The target is a colicin E5 ribonuclease domain-containing protein from Campylobacter concisus: MIYADNDNKLLDNFEFTDKKHANKAIERGWNEKSIENAKQNLIKVGESINRNTGNKSTVYFVDDNQYIVIDNVTNTIVQTSDLNDKDWKVDSGIKNIRSTK

The starting binder is a nanobody: QVQLVESGGGLVQAGGSLRLSCAASGSTSRIHTMGWYRQAPGKQRDFLAVISSVGSTEYADSVKGRFTISRDNAKNTAYLQMNSLKVEDTAVYYCAASLPFEGAKLYWGQGTQVTVSS

The site includes a largely nonpolar target patch of Phe14, Ile35, Ala38, Ile68 and Ile70, with Lys39 and Tyr60 nearby, and polar residues including Glu15, Glu47, Asn55, Lys56 and Asn75. Numbering is sequential along each chain, and every change is in the binder. All structures and outcomes here come from computation, with no laboratory measurement. The starting binder is the first working design.

Problem. Is binding predicted to improve with tyrosines in place of Ser52 and Gly103?

Solution. No, it is far worse. Ser52 in CDR2 only grazes target Thr58 and Asn72, and Gly103 in CDR3 grazes target Glu15 and Asn75. The candidate has no reliable placement, perhaps because at least one site lacks room for a ring.

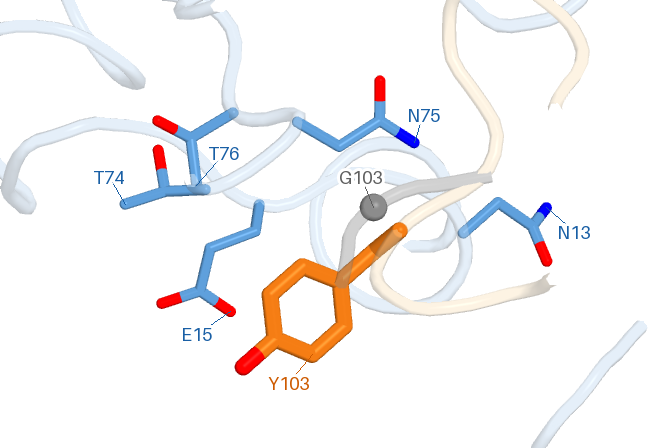
Tyrosine in place of Gly103 near target Glu15 and Asn75, with old side chains gray, new ones orange and target residues blue. Here and below, any dashes link polar atoms that lie close in one sampled model; the text counts only contacts that most of the models share.

Problem. Do aspartate in place of Thr33 and glycine in place of Ala104 improve the modelled fit?

Solution. No, it worsens greatly. Thr33 in CDR1 rests against target Asn72, and the backbone of Ala104 in CDR3 hydrogen-bonds to target Glu15. Added charge or loop flexibility could be costly, but the candidate's position is too uncertain to tell.

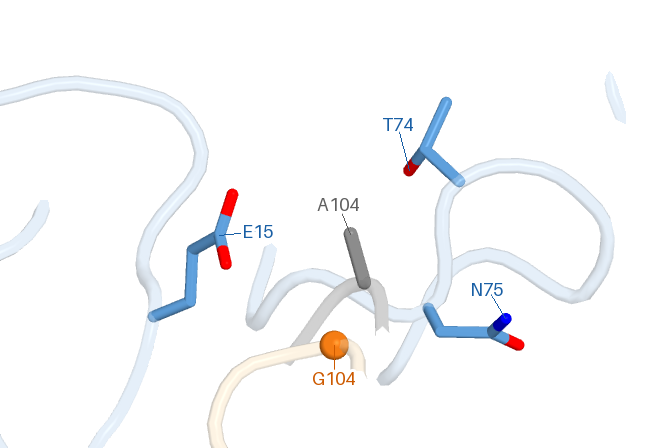
Glycine in place of Ala104, overlaid on the earlier pose, near target Glu15 and Asn75.

Problem. Which way does predicted binding move with glutamine in place of Phe101 and threonine in place of Ala104?

Solution. Sharply downward. Phe101 in CDR3 covers the target's nonpolar patch and Lys39, a job that probably suits polar glutamine poorly. No dependable complex emerges, and threonine's share is unknown.

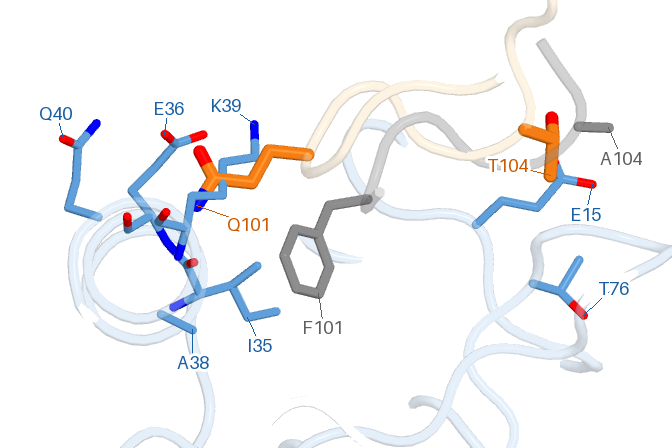
Glutamine in place of Phe101 and threonine in place of Ala104, overlaid on the earlier pose, near target Glu15, Ile35 and Lys39.

Problem. With isoleucine in place of Ser53 and leucine in place of Pro100, is binding expected to be tighter or looser?

Solution. Much tighter. In CDR2, Ser53 has no consistent contact, whereas isoleucine brushes target Val45 and Tyr60. In CDR3, leucine lies against Tyr60 as proline does. More nonpolar cover around that ring may explain the gain, even though binder Arg30 now sits near the like charge of target Lys39. This becomes the working design.

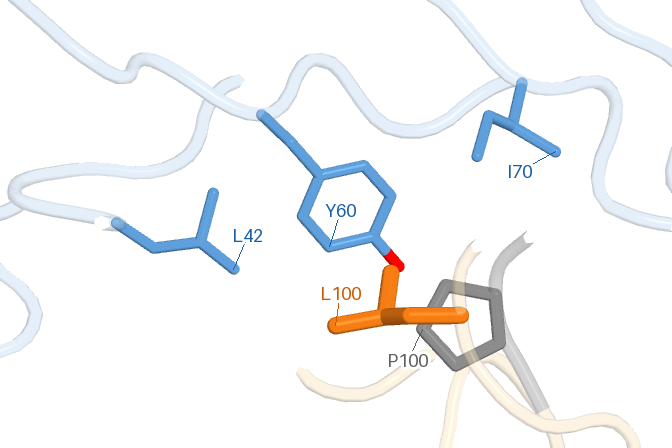
Leucine in place of Pro100 near target Leu42, Tyr60 and Ile70.

Problem. With tryptophan in place of Glu58 and histidine in place of Glu102, would modelled binding strengthen?

Solution. No, it would weaken greatly. Glu58 in CDR2 touches target Asn55, Lys56 and Val73 and hydrogen-bonds to the Lys56 backbone. Tryptophan keeps only Val73, the likely problem, since CDR3 position 102 merely grazes target Asn13 either way.

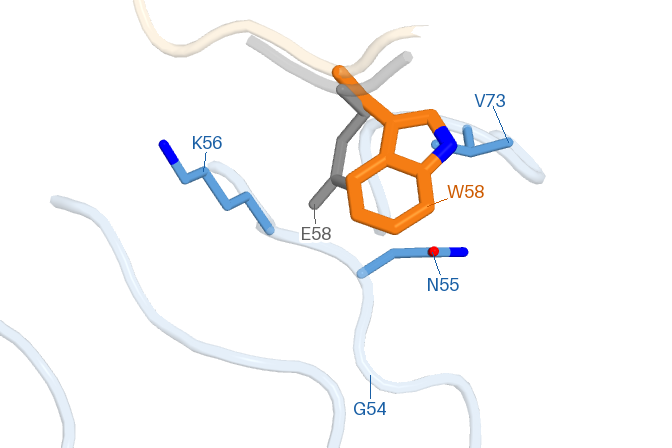
Tryptophan in place of Glu58 near target Asn55, Lys56 and Val73.

Problem. Report the expected outcome of glycine in place of Arg30 and asparagine in place of Leu100.

Solution. Likely impaired. Glycine in CDR1 removes the charge near target Lys39 but makes no lasting contact. Asparagine still meets target Tyr60, though an amide may cover the ring less well than leucine.

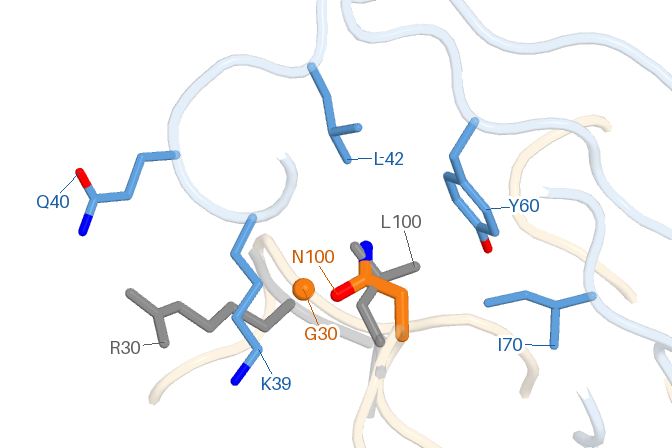
Glycine in place of Arg30 and asparagine in place of Leu100 near target Lys39 and Tyr60.

Problem. Is binding predicted to improve with glutamine in place of Arg30 and tryptophan in place of Ser98?

Solution. No, it is far worse. Glutamine just reaches target Lys39. Tryptophan in CDR3 presses against target Asn75 without serine's hydrogen bond, and its bulk may outweigh any relief of charge repulsion.

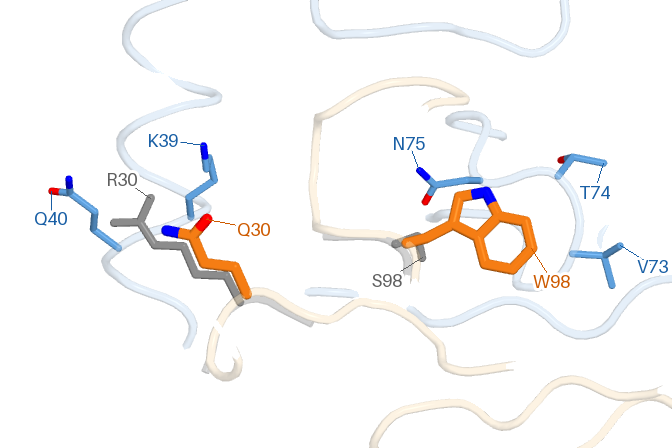
Glutamine in place of Arg30 and tryptophan in place of Ser98 near target Lys39 and Asn75.

Problem. Do asparagine in place of Ile53 and alanine in place of Gly103 improve the modelled fit?

Solution. No, it worsens. Alanine gains a backbone-to-backbone hydrogen bond with target Asn13, while asparagine skims target Thr58 and Tyr60 and leaves Val45. Lost nonpolar cover is one plausible cause.

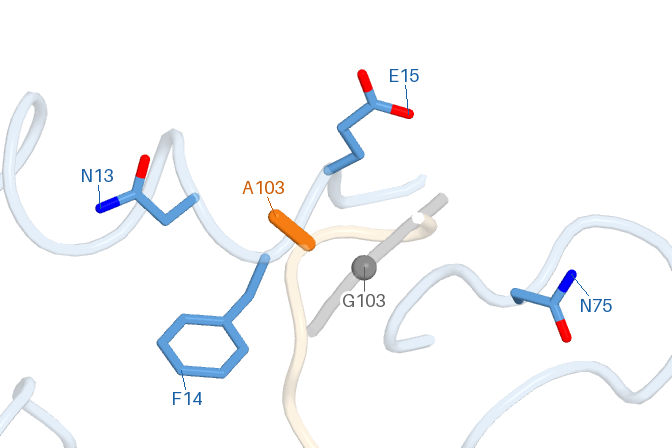
Alanine in place of Gly103 near target Asn13 and Glu15.

Problem. Which way does predicted binding move with tyrosine in place of Thr57 and leucine in place of Ala104?

Solution. Downward. Position 57 in CDR2 keeps its backbone hydrogen bond to target Lys56. Ala104 by now only brushes target Glu15, whereas leucine leans on it, and a greasy group may suit that carboxylate poorly.

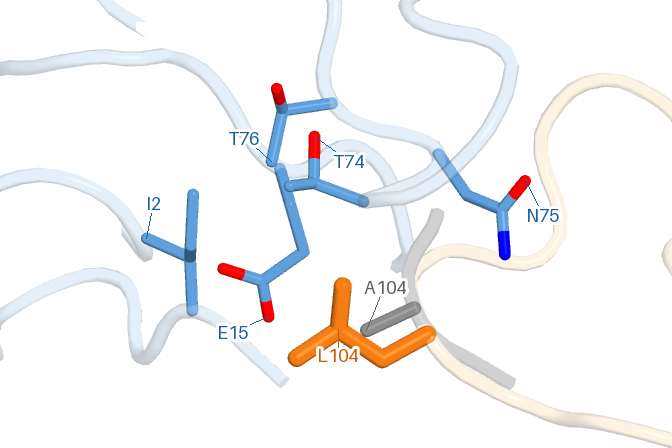
Leucine in place of Ala104 near target Glu15, Thr74 and Asn75.

Problem. With tyrosine in place of Ser52 and alanine in place of Leu106, is binding expected to be tighter or looser?

Solution. Much looser, with no trustworthy placement. Leu106 in CDR3 hardly meets target Asn75. Both candidates carrying Tyr52 fare alike, suggesting crowding near target Thr58 and Asn72, although neither isolates it.

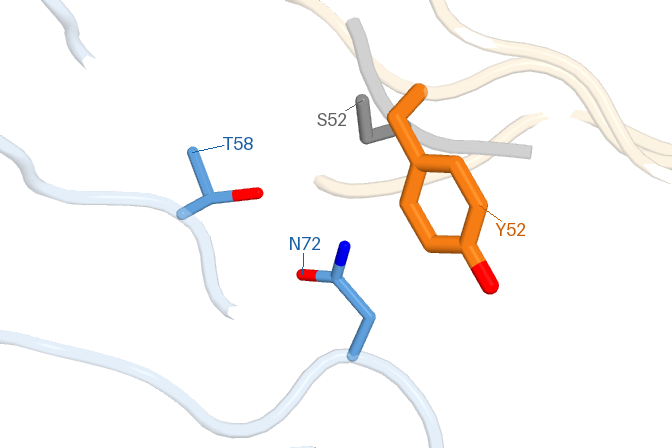
Tyrosine in place of Ser52 near target Thr58 and Asn72.

Problem. With glutamate in place of Phe101 and glycine in place of Glu102, would modelled binding strengthen?

Solution. No, it would weaken. Glutamate keeps only target Lys39 and abandons the nonpolar patch, which probably explains the drop. Position 102 still just skims target Asn13.

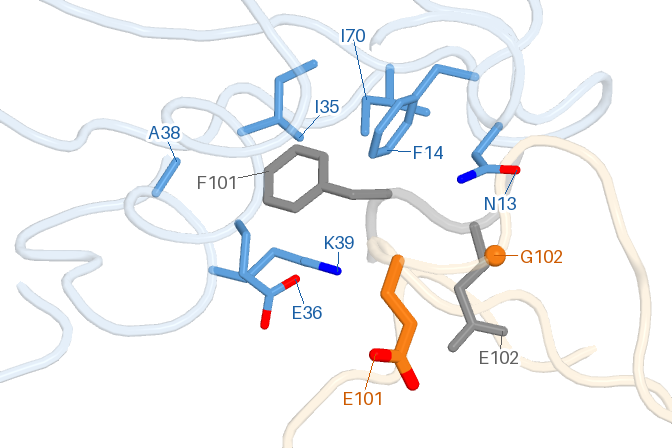
Glutamate in place of Phe101 and glycine in place of Glu102 near target Asn13, Phe14 and Lys39.

Problem. Report the expected outcome of leucine in place of Phe101 and arginine in place of Leu106.

Solution. Likely comparable, so the working design stays. Leucine holds target Phe14, Ile35, Lys39 and Ile70, losing Ala38 and Ile68 but adding Ile77. Arginine hydrogen-bonds to the target's Val73 backbone. Leucine seems a workable filler, though arginine could be offsetting a loss.

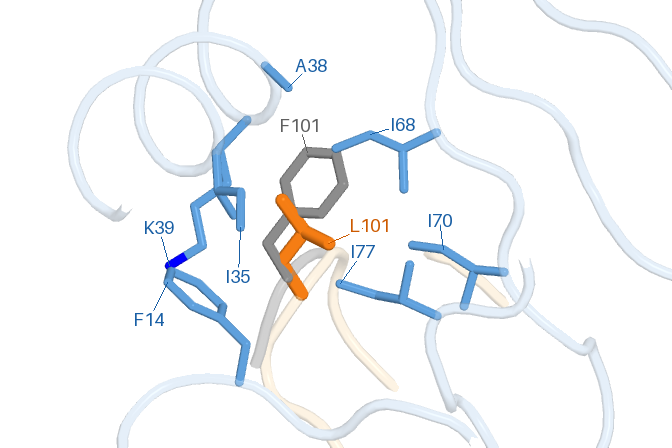
Leucine in place of Phe101 near target Phe14, Ile35, Ile70 and Ile77.

Problem. Is binding predicted to improve with threonine in place of Ser98 and tyrosine in place of Phe101?

Solution. No, it is far worse. Threonine touches target Asn75 without the hydrogen bond. Tyrosine leaves the patch's isoleucines and only skims target Asn13, Phe14, Glu32, Glu36 and Lys39, perhaps because its hydroxyl resists burial.

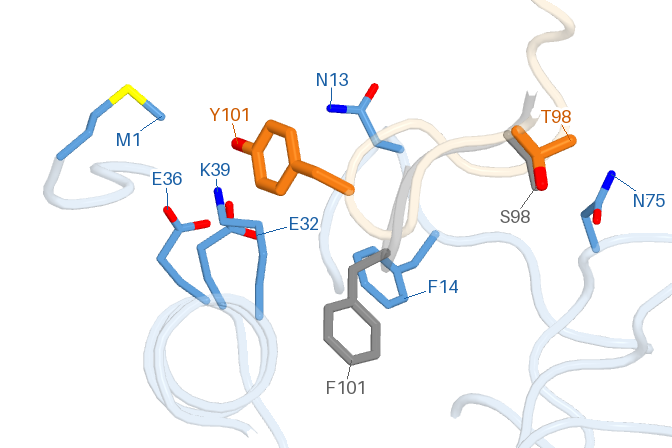
Threonine in place of Ser98 and tyrosine in place of Phe101 near target Phe14, Lys39 and Asn75.

Problem. Do proline in place of Val54 and arginine in place of Ser98 improve the modelled fit?

Solution. No, it worsens greatly. In CDR2, proline keeps target Glu47 and trades target Arg98 for Val45 and Thr58. The new arginine meets target Asn75 and bonds to the Val73 backbone, while binder Phe101 loses target Ala38. Despite added hydrogen bonds, either loop may be strained.

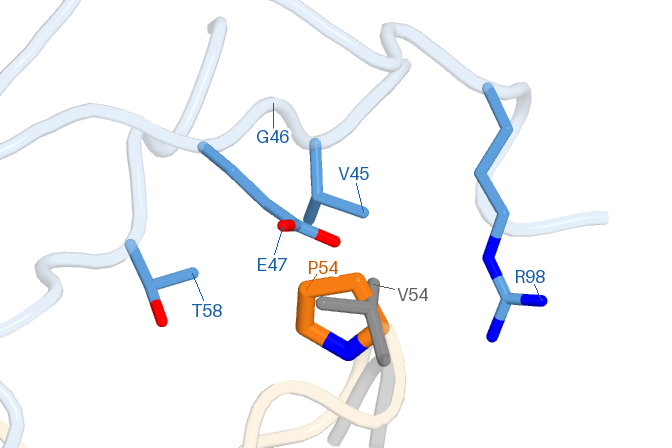
Proline in place of Val54 near target Val45, Glu47 and Arg98.

Problem. Which way does predicted binding move with valine in place of Ser56 and arginine in place of Glu58?

Solution. Steeply downward, with no settled pose. Valine cannot make the hydrogen bond from Ser56 in CDR2 to target Glu47, and arginine would bring positive charge near target Lys56. Either could be responsible.

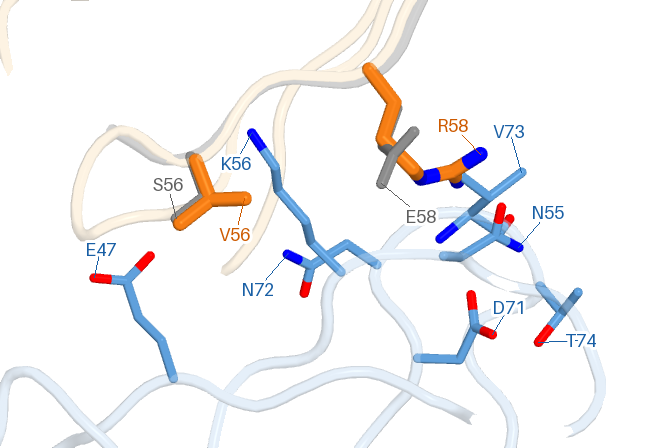
Valine in place of Ser56 and arginine in place of Glu58, overlaid on the earlier pose, near target Glu47 and Lys56.

Problem. With serine in place of Thr33 and alanine in place of Ser98, is binding expected to be tighter or looser?

Solution. Neither, and the working design stays. Alanine touches target Asn75 without a hydrogen bond, but Ser33 now supplies one, and binder Val50 takes up contact with target Asn72. The changes may compensate for each other.

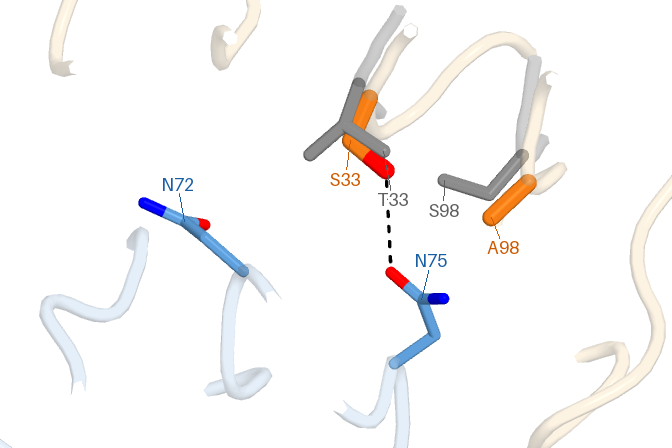
Serine in place of Thr33 and alanine in place of Ser98 near target Asn72 and Asn75.

Problem. With glutamine in place of Glu58 and serine in place of Ala104, would modelled binding strengthen?

Solution. Yes, it would. Glutamine keeps the bond to the target's Lys56 backbone and adds one to Asn55, though it loses Val73. Serine hydrogen-bonds to target Glu15 through both backbone and hydroxyl. Either new polar pairing may account for the gain. This becomes the working design.

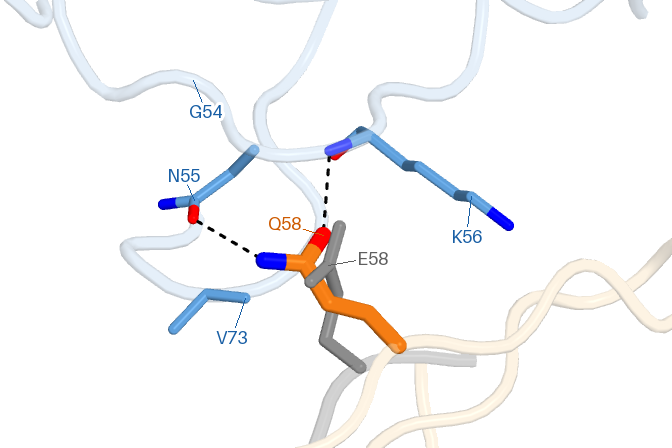
Glutamine in place of Glu58 near target Asn55 and Lys56.

Problem. Report the expected outcome of threonine in place of Ser98 and isoleucine in place of Phe101.

Solution. Likely much impaired. Threonine preserves the bond to target Asn75 here, though binder His32 loses its contact there. Isoleucine gains a backbone bond to target Lys39 but gives up Ala38, Ile68 and Ile70, suggesting that its shape underfills the patch.

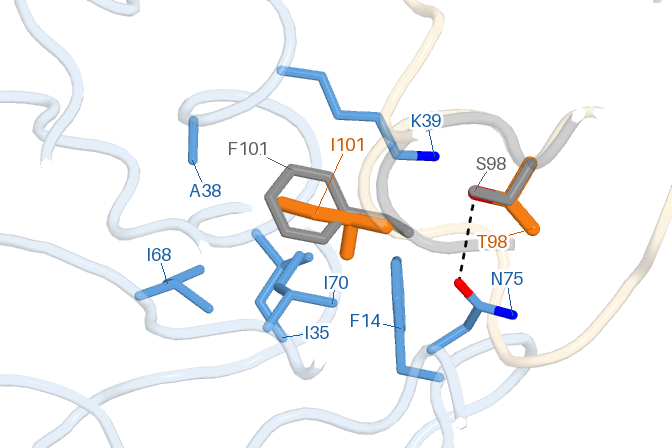
Threonine in place of Ser98 and isoleucine in place of Phe101 near target Ile68, Ile70 and Asn75.

The best design carries Ile53, Gln58, Leu100 and Ser104, and is predicted to bind far better than the start: QVQLVESGGGLVQAGGSLRLSCAASGSTSRIHTMGWYRQAPGKQRDFLAVISIVGSTQYADSVKGRFTISRDNAKNTAYLQMNSLKVEDTAVYYCAASLLFEGSKLYWGQGTQVTVSS

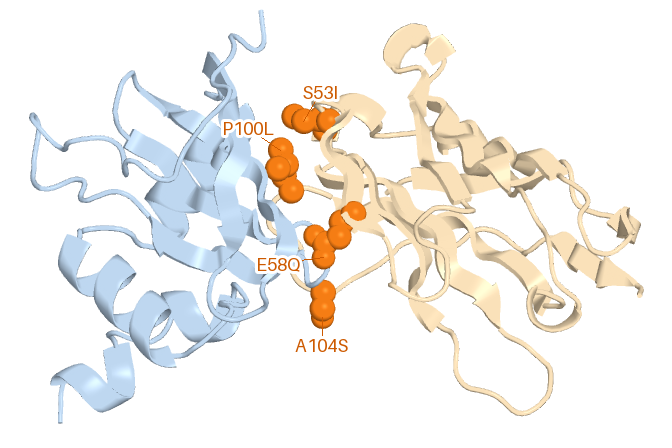
The final complex, with the target pale blue, the binder pale orange and changed side chains as orange spheres.

The predictions favor a nonpolar core with well-matched polar edges, though paired changes leave individual credit uncertain. Binder position 101 should fill the target's Phe14, Ile35 and Ile70 patch with phenylalanine, or possibly leucine. Nonpolar Ile53 and Leu100 suit target Tyr60, to which the unchanged binder His32 hydrogen-bonds. At the edges, the favored pairings are binder Ser56 with target Glu47, Gln58 with target Asn55 and Lys56, Ser104 with target Glu15, and a small residue at 98 with a hydrogen bond to target Asn75 from there or nearby. The predictions discourage polar residues or isoleucine at binder position 101, anything larger than serine at 98, tyrosine at 52, and tryptophan or arginine at 58.